The starting design is a 75-residue helical minibinder directed at a bacterial DUF4130 domain-containing protein.

Target sequence: MNSYLYDGTAEGLLSAISFILDTDAHPEEAVLAVREDTLFEEGAMVPTDTERASEFFLRLRHDAPEAARTLFTFLLAEKKGMEGSLVCYLMLSLQSGADVNAFLTDPSVKEIVATAKKTSRELHRMKGLLRFEKLRDGAYLARMEPESNILQPLAYYFSRRLKAEDWFIYDAGRRTAARWHQRELRFGAIEEFTNPPHSEDEMKVQALWKVFFSSIAIADRKDSRLQKSNMPMKYWKYLVEKPGE

Starting design: SLAEEFLSEFAGLSEEQVEAVIKVMEKNQDEGNTELSEEDAAELAKYGDNAVDFVARVAKNPIIMAYLIALYEIS

In silico complex, binder last:
Amino acid sequence: MNSYLYDGTAEGLLSAISFILDTDAHPEEAVLAVREDTLFEEGAMVPTDTERASEFFLRLRHDAPEAARTLFTFLLAEKKGMEGSLVCYLMLSLQSGADVNAFLTDPSVKEIVATAKKTSRELHRMKGLLRFEKLRDGAYLARMEPESNILQPLAYYFSRRLKAEDWFIYDAGRRTAARWHQRELRFGAIEEFTNPPHSEDEMKVQALWKVFFSSIAIADRKDSRLQKSNMPMKYWKYLVEKPGE
Amino acid sequence: SLAEEFLSEFAGLSEEQVEAVIKVMEKNQDEGNTELSEEDAAELAKYGDNAVDFVARVAKNPIIMAYLIALYEIS
């Protein structure tokens, strides 16, 4: 039994899985973990290799296209501790050269498929359940706290459906948001910076998030729990004082 | 992030452009291509130079290209 570590990124994960499947005599017994998830550093660090990750994914898409599709939906779940099941699932998919998603007697297939399906159902429900509230300036704000990291597929979906509107979608759990304005989609994390901006692009992002924080603060006044729990307190007063309108 | 920048550009494409771009991107993934062929560039040019430029840049990033295809499919 060999132990491996990776950096916690999707490309790092694919790099490590590719390395394990290529070099380990018993990949089904390999232990793979994010380096930061343990107090001990047990195992060989597999460096993130963008070319290896890309070549592995392209091989997977060619040989097992449904597994490749399932993989992306699974990754949106951001479920911890699934690396071993994923190695086994991908190994089985590549060995069979066919769609193995119906083989639910295999524990790894069951776990990976169930996780991906849960994410898909959450995304589908949120397309219908997400509620946009109109702000004073005419923009719309929707707030969610999804289990899966579905902000980007939802933002793309609404960029196609609400093309003429100005809107935000805010993931309160991850403190990330998307904005659609004048047919332009932008993303950002809502973390207060303590350092000066480094570029014009960073200044533009900073300005957008000041407006976004002001809009969220106005909407958040209707829900006092949200004001208390979701933002760094030292920057909250600054954003509330900015709305002026 | 670079993936979010590509997604932002992708979201700004017209419906006809998105359909054409997706078709070429899926072909490039199926064939393992990381450079846009002259044939595919000519097809995309029917929908505008920005579609050609977009695919030429994203094809150099196969994981990002795959990510956009996946987002399109599940959105």

Binder helix 1 lies across the target's Gln152, Tyr156, Leu185 and Phe187. Helix 5 runs from target Ser54 past Phe72 to Pro153, while helix 2 forms salt bridges with target Arg61 and Lys163. All structures and binding effects here are computed, not measured.

## Step 1: Leu7Asp

Leu7Asp replaces a helix 1 leucine resting against target Gln152, Tyr156 and Phe187. Against the running best, here the starting design, predicted binding is far worse. The aspartate only grazes Phe187, the binder shifts, and its Glu4 and Ser8 lose their hydrogen bonds to the target. A short, charged side chain probably suits this aromatic patch poorly.

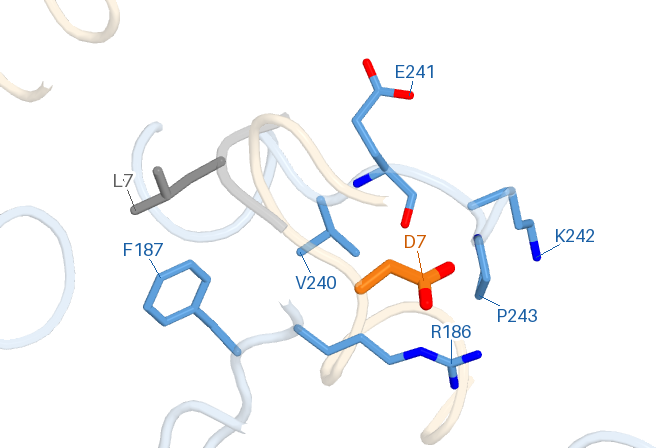
Leu7Asp, with the old side chain gray, the new one orange and target residues, including Arg186 and Phe187, blue. Dashes in these pictures mark polar contacts in a single prediction; the description keeps to bonds found in a majority of the models.

## Step 2: Phe10Val

Phe10Val removes a helix 1 ring that touches target Tyr156. The modelled complex appears about as stable as the running best, and the edit is not kept. Valine still reaches Tyr156, suggesting that a smaller nonpolar group suffices.

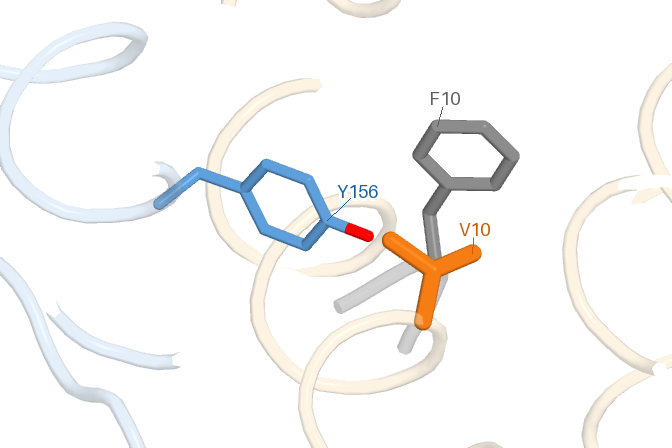
Phe10Val beside target Tyr156.

## Step 3: Glu4Val

Glu4Val changes a helix 1 glutamate that hydrogen-bonds to target Gln152 and leans on Phe187. Association with the target is predicted to be far weaker than in the running best. The variant cannot be placed reliably; valine presumably lacks both the reach and the polar tip for those contacts.

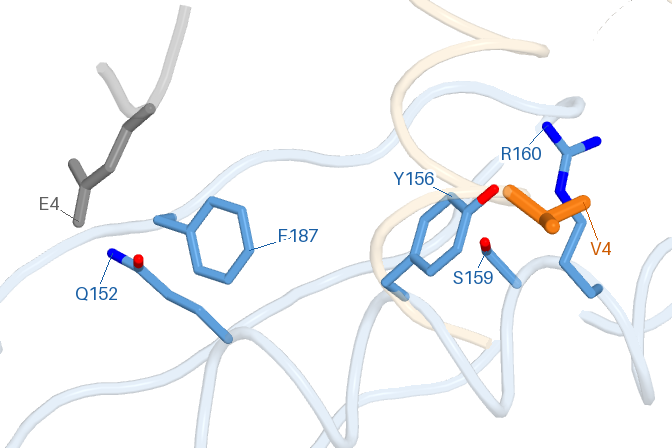
Glu4Val overlaid on the earlier pose, near target Gln152 and Phe187.

## Step 4: Leu13Asp

Leu13Asp alters the loop after helix 1, where the leucine's backbone hydrogen-bonds to target Arg160. This variant is expected to bind far less tightly than the running best. No dependable pose emerges. A backbone contact does not explain the loss, though leucine may help shape the loop.

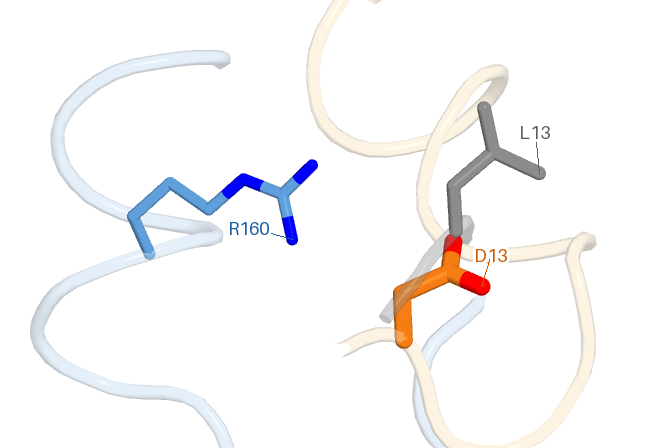
Leu13Asp overlaid on the earlier pose, beside target Arg160.

## Step 5: Leu71Ala

Leu71Ala shortens a helix 5 residue seated on target Pro153. Predicted binding strength falls below that of the running best. Alanine touches target Tyr156 instead, and binder Ser75 loses its hydrogen bond to the Pro153 backbone. A methyl group seems too small to cover the proline.

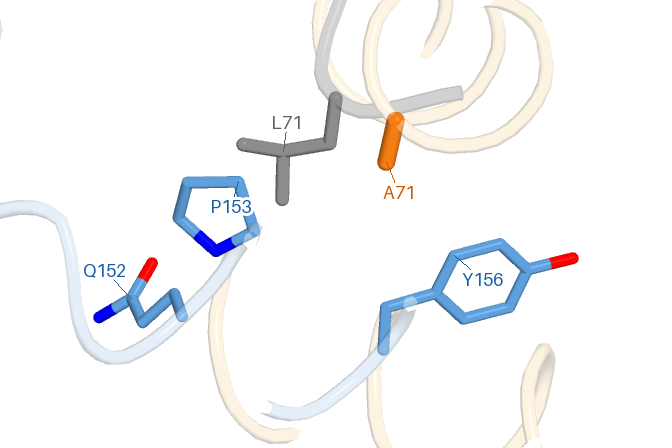
Leu71Ala with target Gln152, Pro153 and Tyr156.

## Step 6: Ala11Leu

Ala11Leu enlarges a helix 1 residue nestled against target Tyr156 and Leu185. Introducing it is predicted to lower binding sharply from the running best. The binder's placement becomes uncertain, possibly because leucine needs more room than this spot offers.

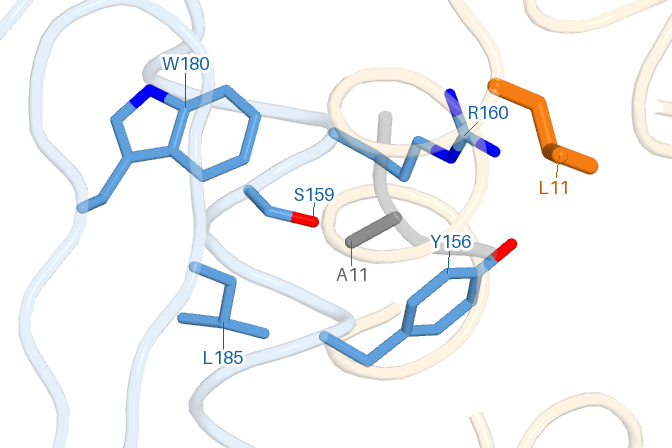
Ala11Leu overlaid on the earlier pose, near target Tyr156, Trp180 and Leu185.

## Step 7: Ile63Val

Ile63Val trims a helix 5 side chain touching target Ala53 and Ser54. Compared with the running best, its computed binding is worse. Valine meets target Ser54 and Leu58, while binder Pro62 leaves Ser54 and binder Asp30 loses its salt bridge to target Arg61. The missing carbon may unsettle the surrounding packing.

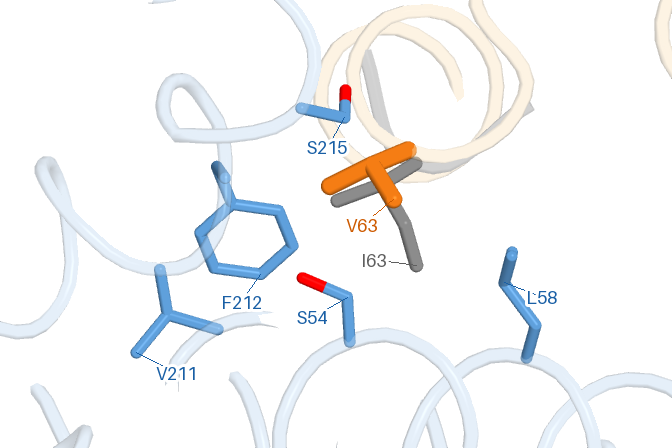
Ile63Val with target residues including Ser54 and Leu58.

## Step 8: Leu13Val

Leu13Val puts a smaller nonpolar residue at the loop position whose backbone meets target Arg160. The modelled complex appears far less stable than the running best and has no trustworthy arrangement. Since aspartate also fares badly, the loop may depend on leucine's particular shape, although the contacts cannot establish this.

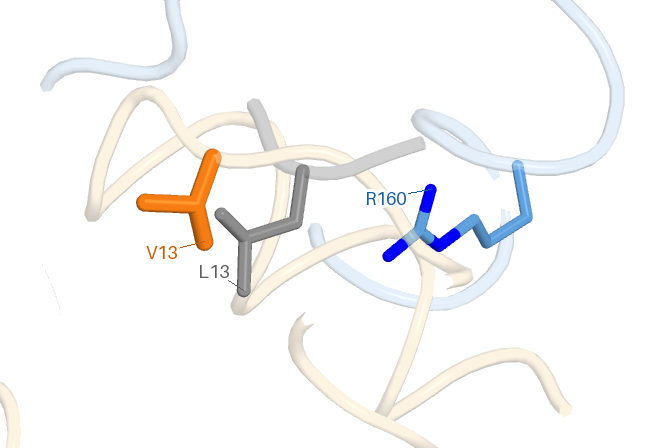
Leu13Val overlaid on the earlier pose, beside target Arg160.

## Step 9: Asp30Tyr

Asp30Tyr replaces the helix 2 aspartate that pairs with target Arg61. The predicted hold on the target is stronger, and this variant becomes the running best. Tyrosine gives up the salt bridge and lies against target His62. That contact may be worth more than an exposed charge pair, even though some packing is lost elsewhere and binder Glu4 now sits near the like-charged target Glu192.

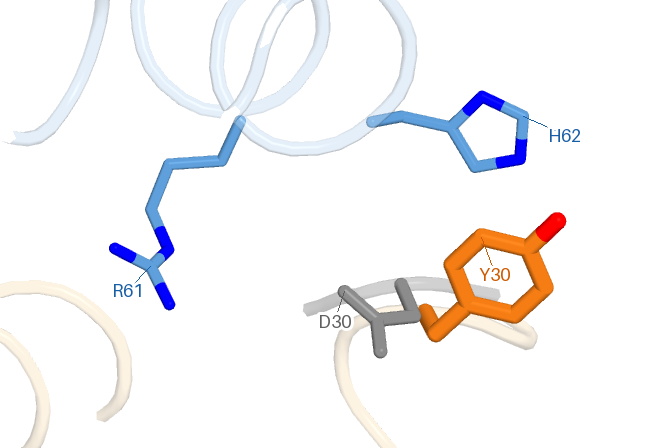
Asp30Tyr with target Arg61 and His62.

## Step 10: Phe10Asn

Phe10Asn replaces the helix 1 phenylalanine, which touches target Tyr156 and now also hydrogen-bonds through its backbone to target Arg160. The variant is expected to bind far less tightly than the running best. Its position on the target is unresolved. Given that valine was tolerated, nonpolar character probably matters more here than the ring.

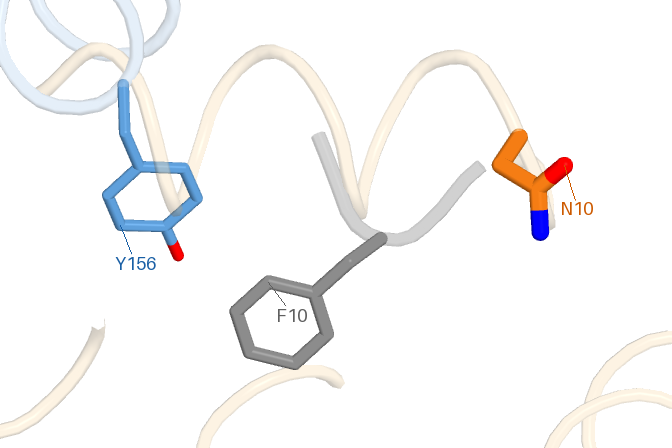
Phe10Asn overlaid on the earlier pose, beside target Tyr156.

## Step 11: Ala70Tyr

Ala70Tyr enlarges a helix 5 alanine touching target Phe72. Predicted binding strength grows, so the edit joins Asp30Tyr in the running best. Tyrosine keeps the Phe72 contact and adds both packing and a hydrogen bond with target Thr73. These gains plausibly outweigh the contacts that binder Leu71 and Tyr72 lose around target Tyr156.

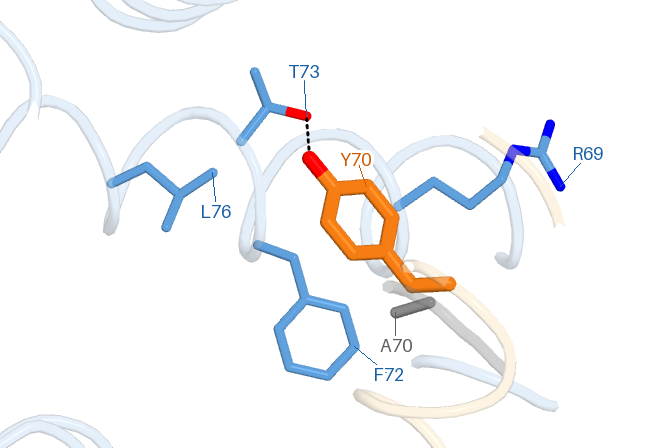
Ala70Tyr with target Arg69, Phe72, Thr73 and Leu76.

## Step 12: Tyr70Gln

Tyr70Gln exchanges that tyrosine, set against target Phe72 and Thr73, for a flexible amide. Introducing it is predicted to drop binding far below the running best. No reliable pose results. Glutamine can also hydrogen-bond, so the ring's broad, rigid surface is probably much of tyrosine's advantage.

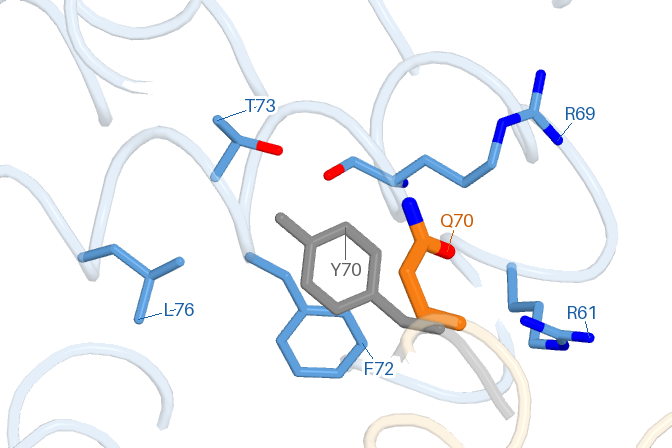
Tyr70Gln overlaid on the earlier pose, near target Phe72 and Thr73.

## Step 13: Ile63Lys

Ile63Lys puts a charge on helix 5 where isoleucine now contacts target Ala53, Ser54, Phe57 and Phe72. Set against the running best, its computed binding is far worse. Lysine forms a salt bridge with target Glu11 but retains only Ser54 of the former partners. The charge pair apparently cannot repay the lost nonpolar packing.

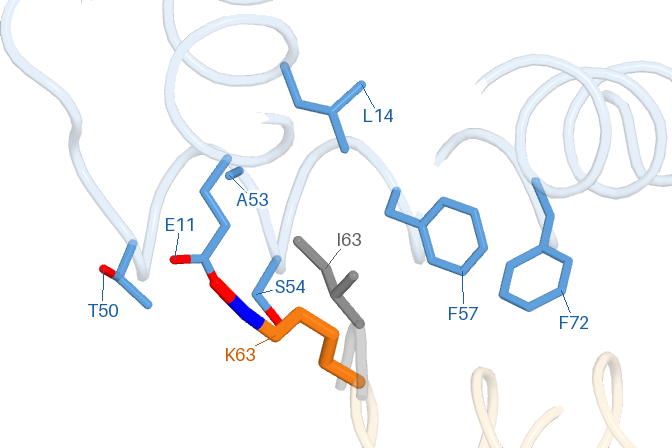
Ile63Lys among target residues including Glu11, Ser54, Phe57 and Phe72.

## Step 14: Tyr67Val

Tyr67Val replaces a helix 5 tyrosine that rests on target Phe72 and hydrogen-bonds to Gln152. The modelled complex looks much less stable than the running best. Valine still touches Phe72, but the hydrogen bond disappears, as does binder Tyr70's packing against target Thr73. Tyrosine's length and hydroxyl likely let it span two parts of the site.

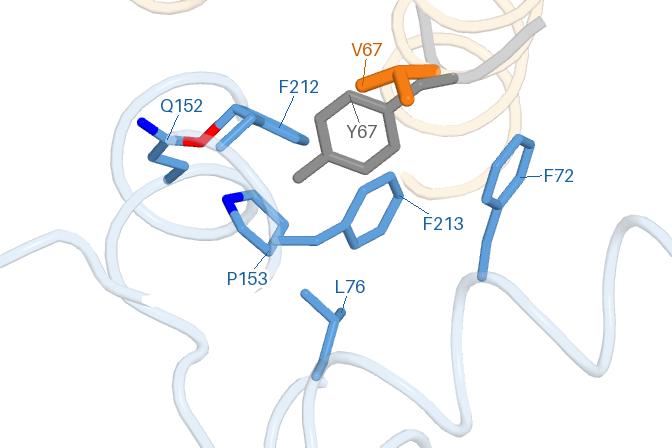
Tyr67Val with target residues including Phe72, Gln152 and Pro153.

## Step 15: Glu73Tyr

Glu73Tyr changes a helix 5 glutamate that forms a salt bridge with target Arg69 in the starting design but now only brushes it. Predicted binding is about as strong as in the running best, which stays unchanged. Tyrosine finds no consistent partner on the target, suggesting that this position contributes little.

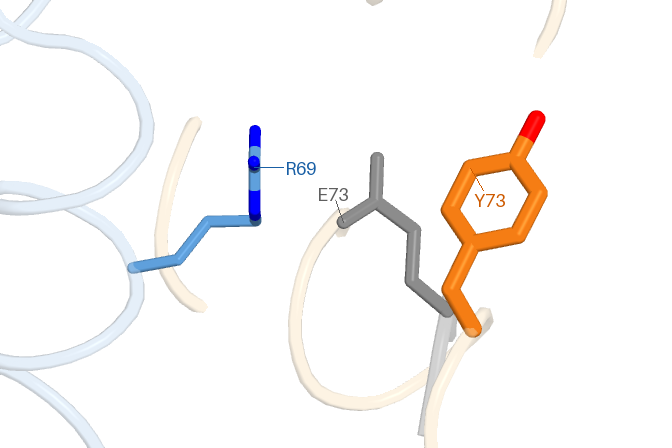
Glu73Tyr near target Arg69.

## Step 16: Pro62Leu

Pro62Leu replaces a proline early in helix 5 that sits against target Ser54 and Leu58. This variant is expected to bind much less tightly than the running best. Leucine makes no lasting target contact, the binder moves, and its distant Glu4 loses target Gln152 and Phe187. Proline's compact, rigid ring may help set the helix's position.

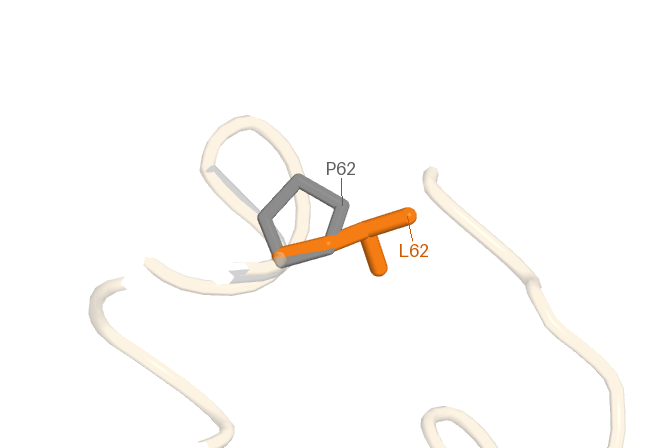
Pro62Leu with the old binder overlaid on the new pose and no target residue near enough to draw.

## The overall best and what the target favors

The best design carries Asp30Tyr and Ala70Tyr. It is predicted to bind far better than the starting design, with a confidently modelled interface.

Final design: SLAEEFLSEFAGLSEEQVEAVIKVMEKNQYEGNTELSEEDAAELAKYGDNAVDFVARVAKNPIIMAYLIYLYEIS

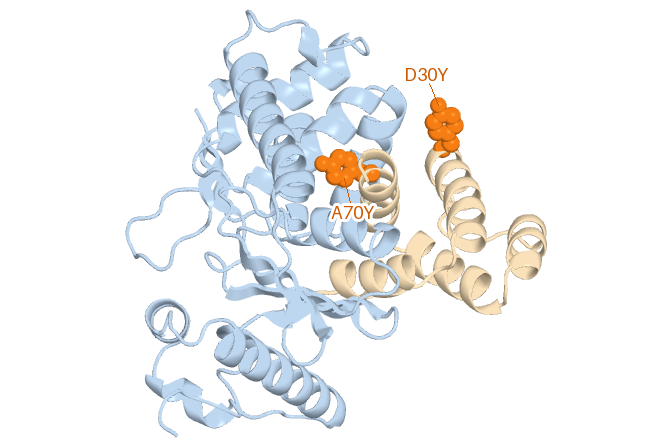
The whole final complex, with the target pale blue, the binder pale orange and the Asp30Tyr and Ala70Tyr side chains as orange spheres.

On binder helix 1, the predictions favor a close fit to the patch around target Tyr156: leucine at position 7, a nonpolar residue such as phenylalanine or valine at 10, and a small alanine at 11. Binder Glu4 adds a hydrogen bond to target Gln152, and the following loop does best with Leu13.

On helix 5, they favor proline at 62, isoleucine at 63 against target Phe57 and Phe72, and leucine at 71 over target Pro153. Tyrosines at binder positions 67 and 70 combine packing on target Phe72 with hydrogen bonds to target Gln152 and Thr73, respectively. On helix 2, tyrosine at 30 against target His62 is preferred to aspartate. Binder position 73 accepts either glutamate or tyrosine.

The predictions argue against charged or polar replacements at the binder's nonpolar contacts, extra bulk at 11 or 62, and smaller side chains at 4, 13, 63, 67, 70 or 71. Where a salt bridge and packing against the target's rings are the alternatives, as at binder positions 30 and 63, they favor the packing.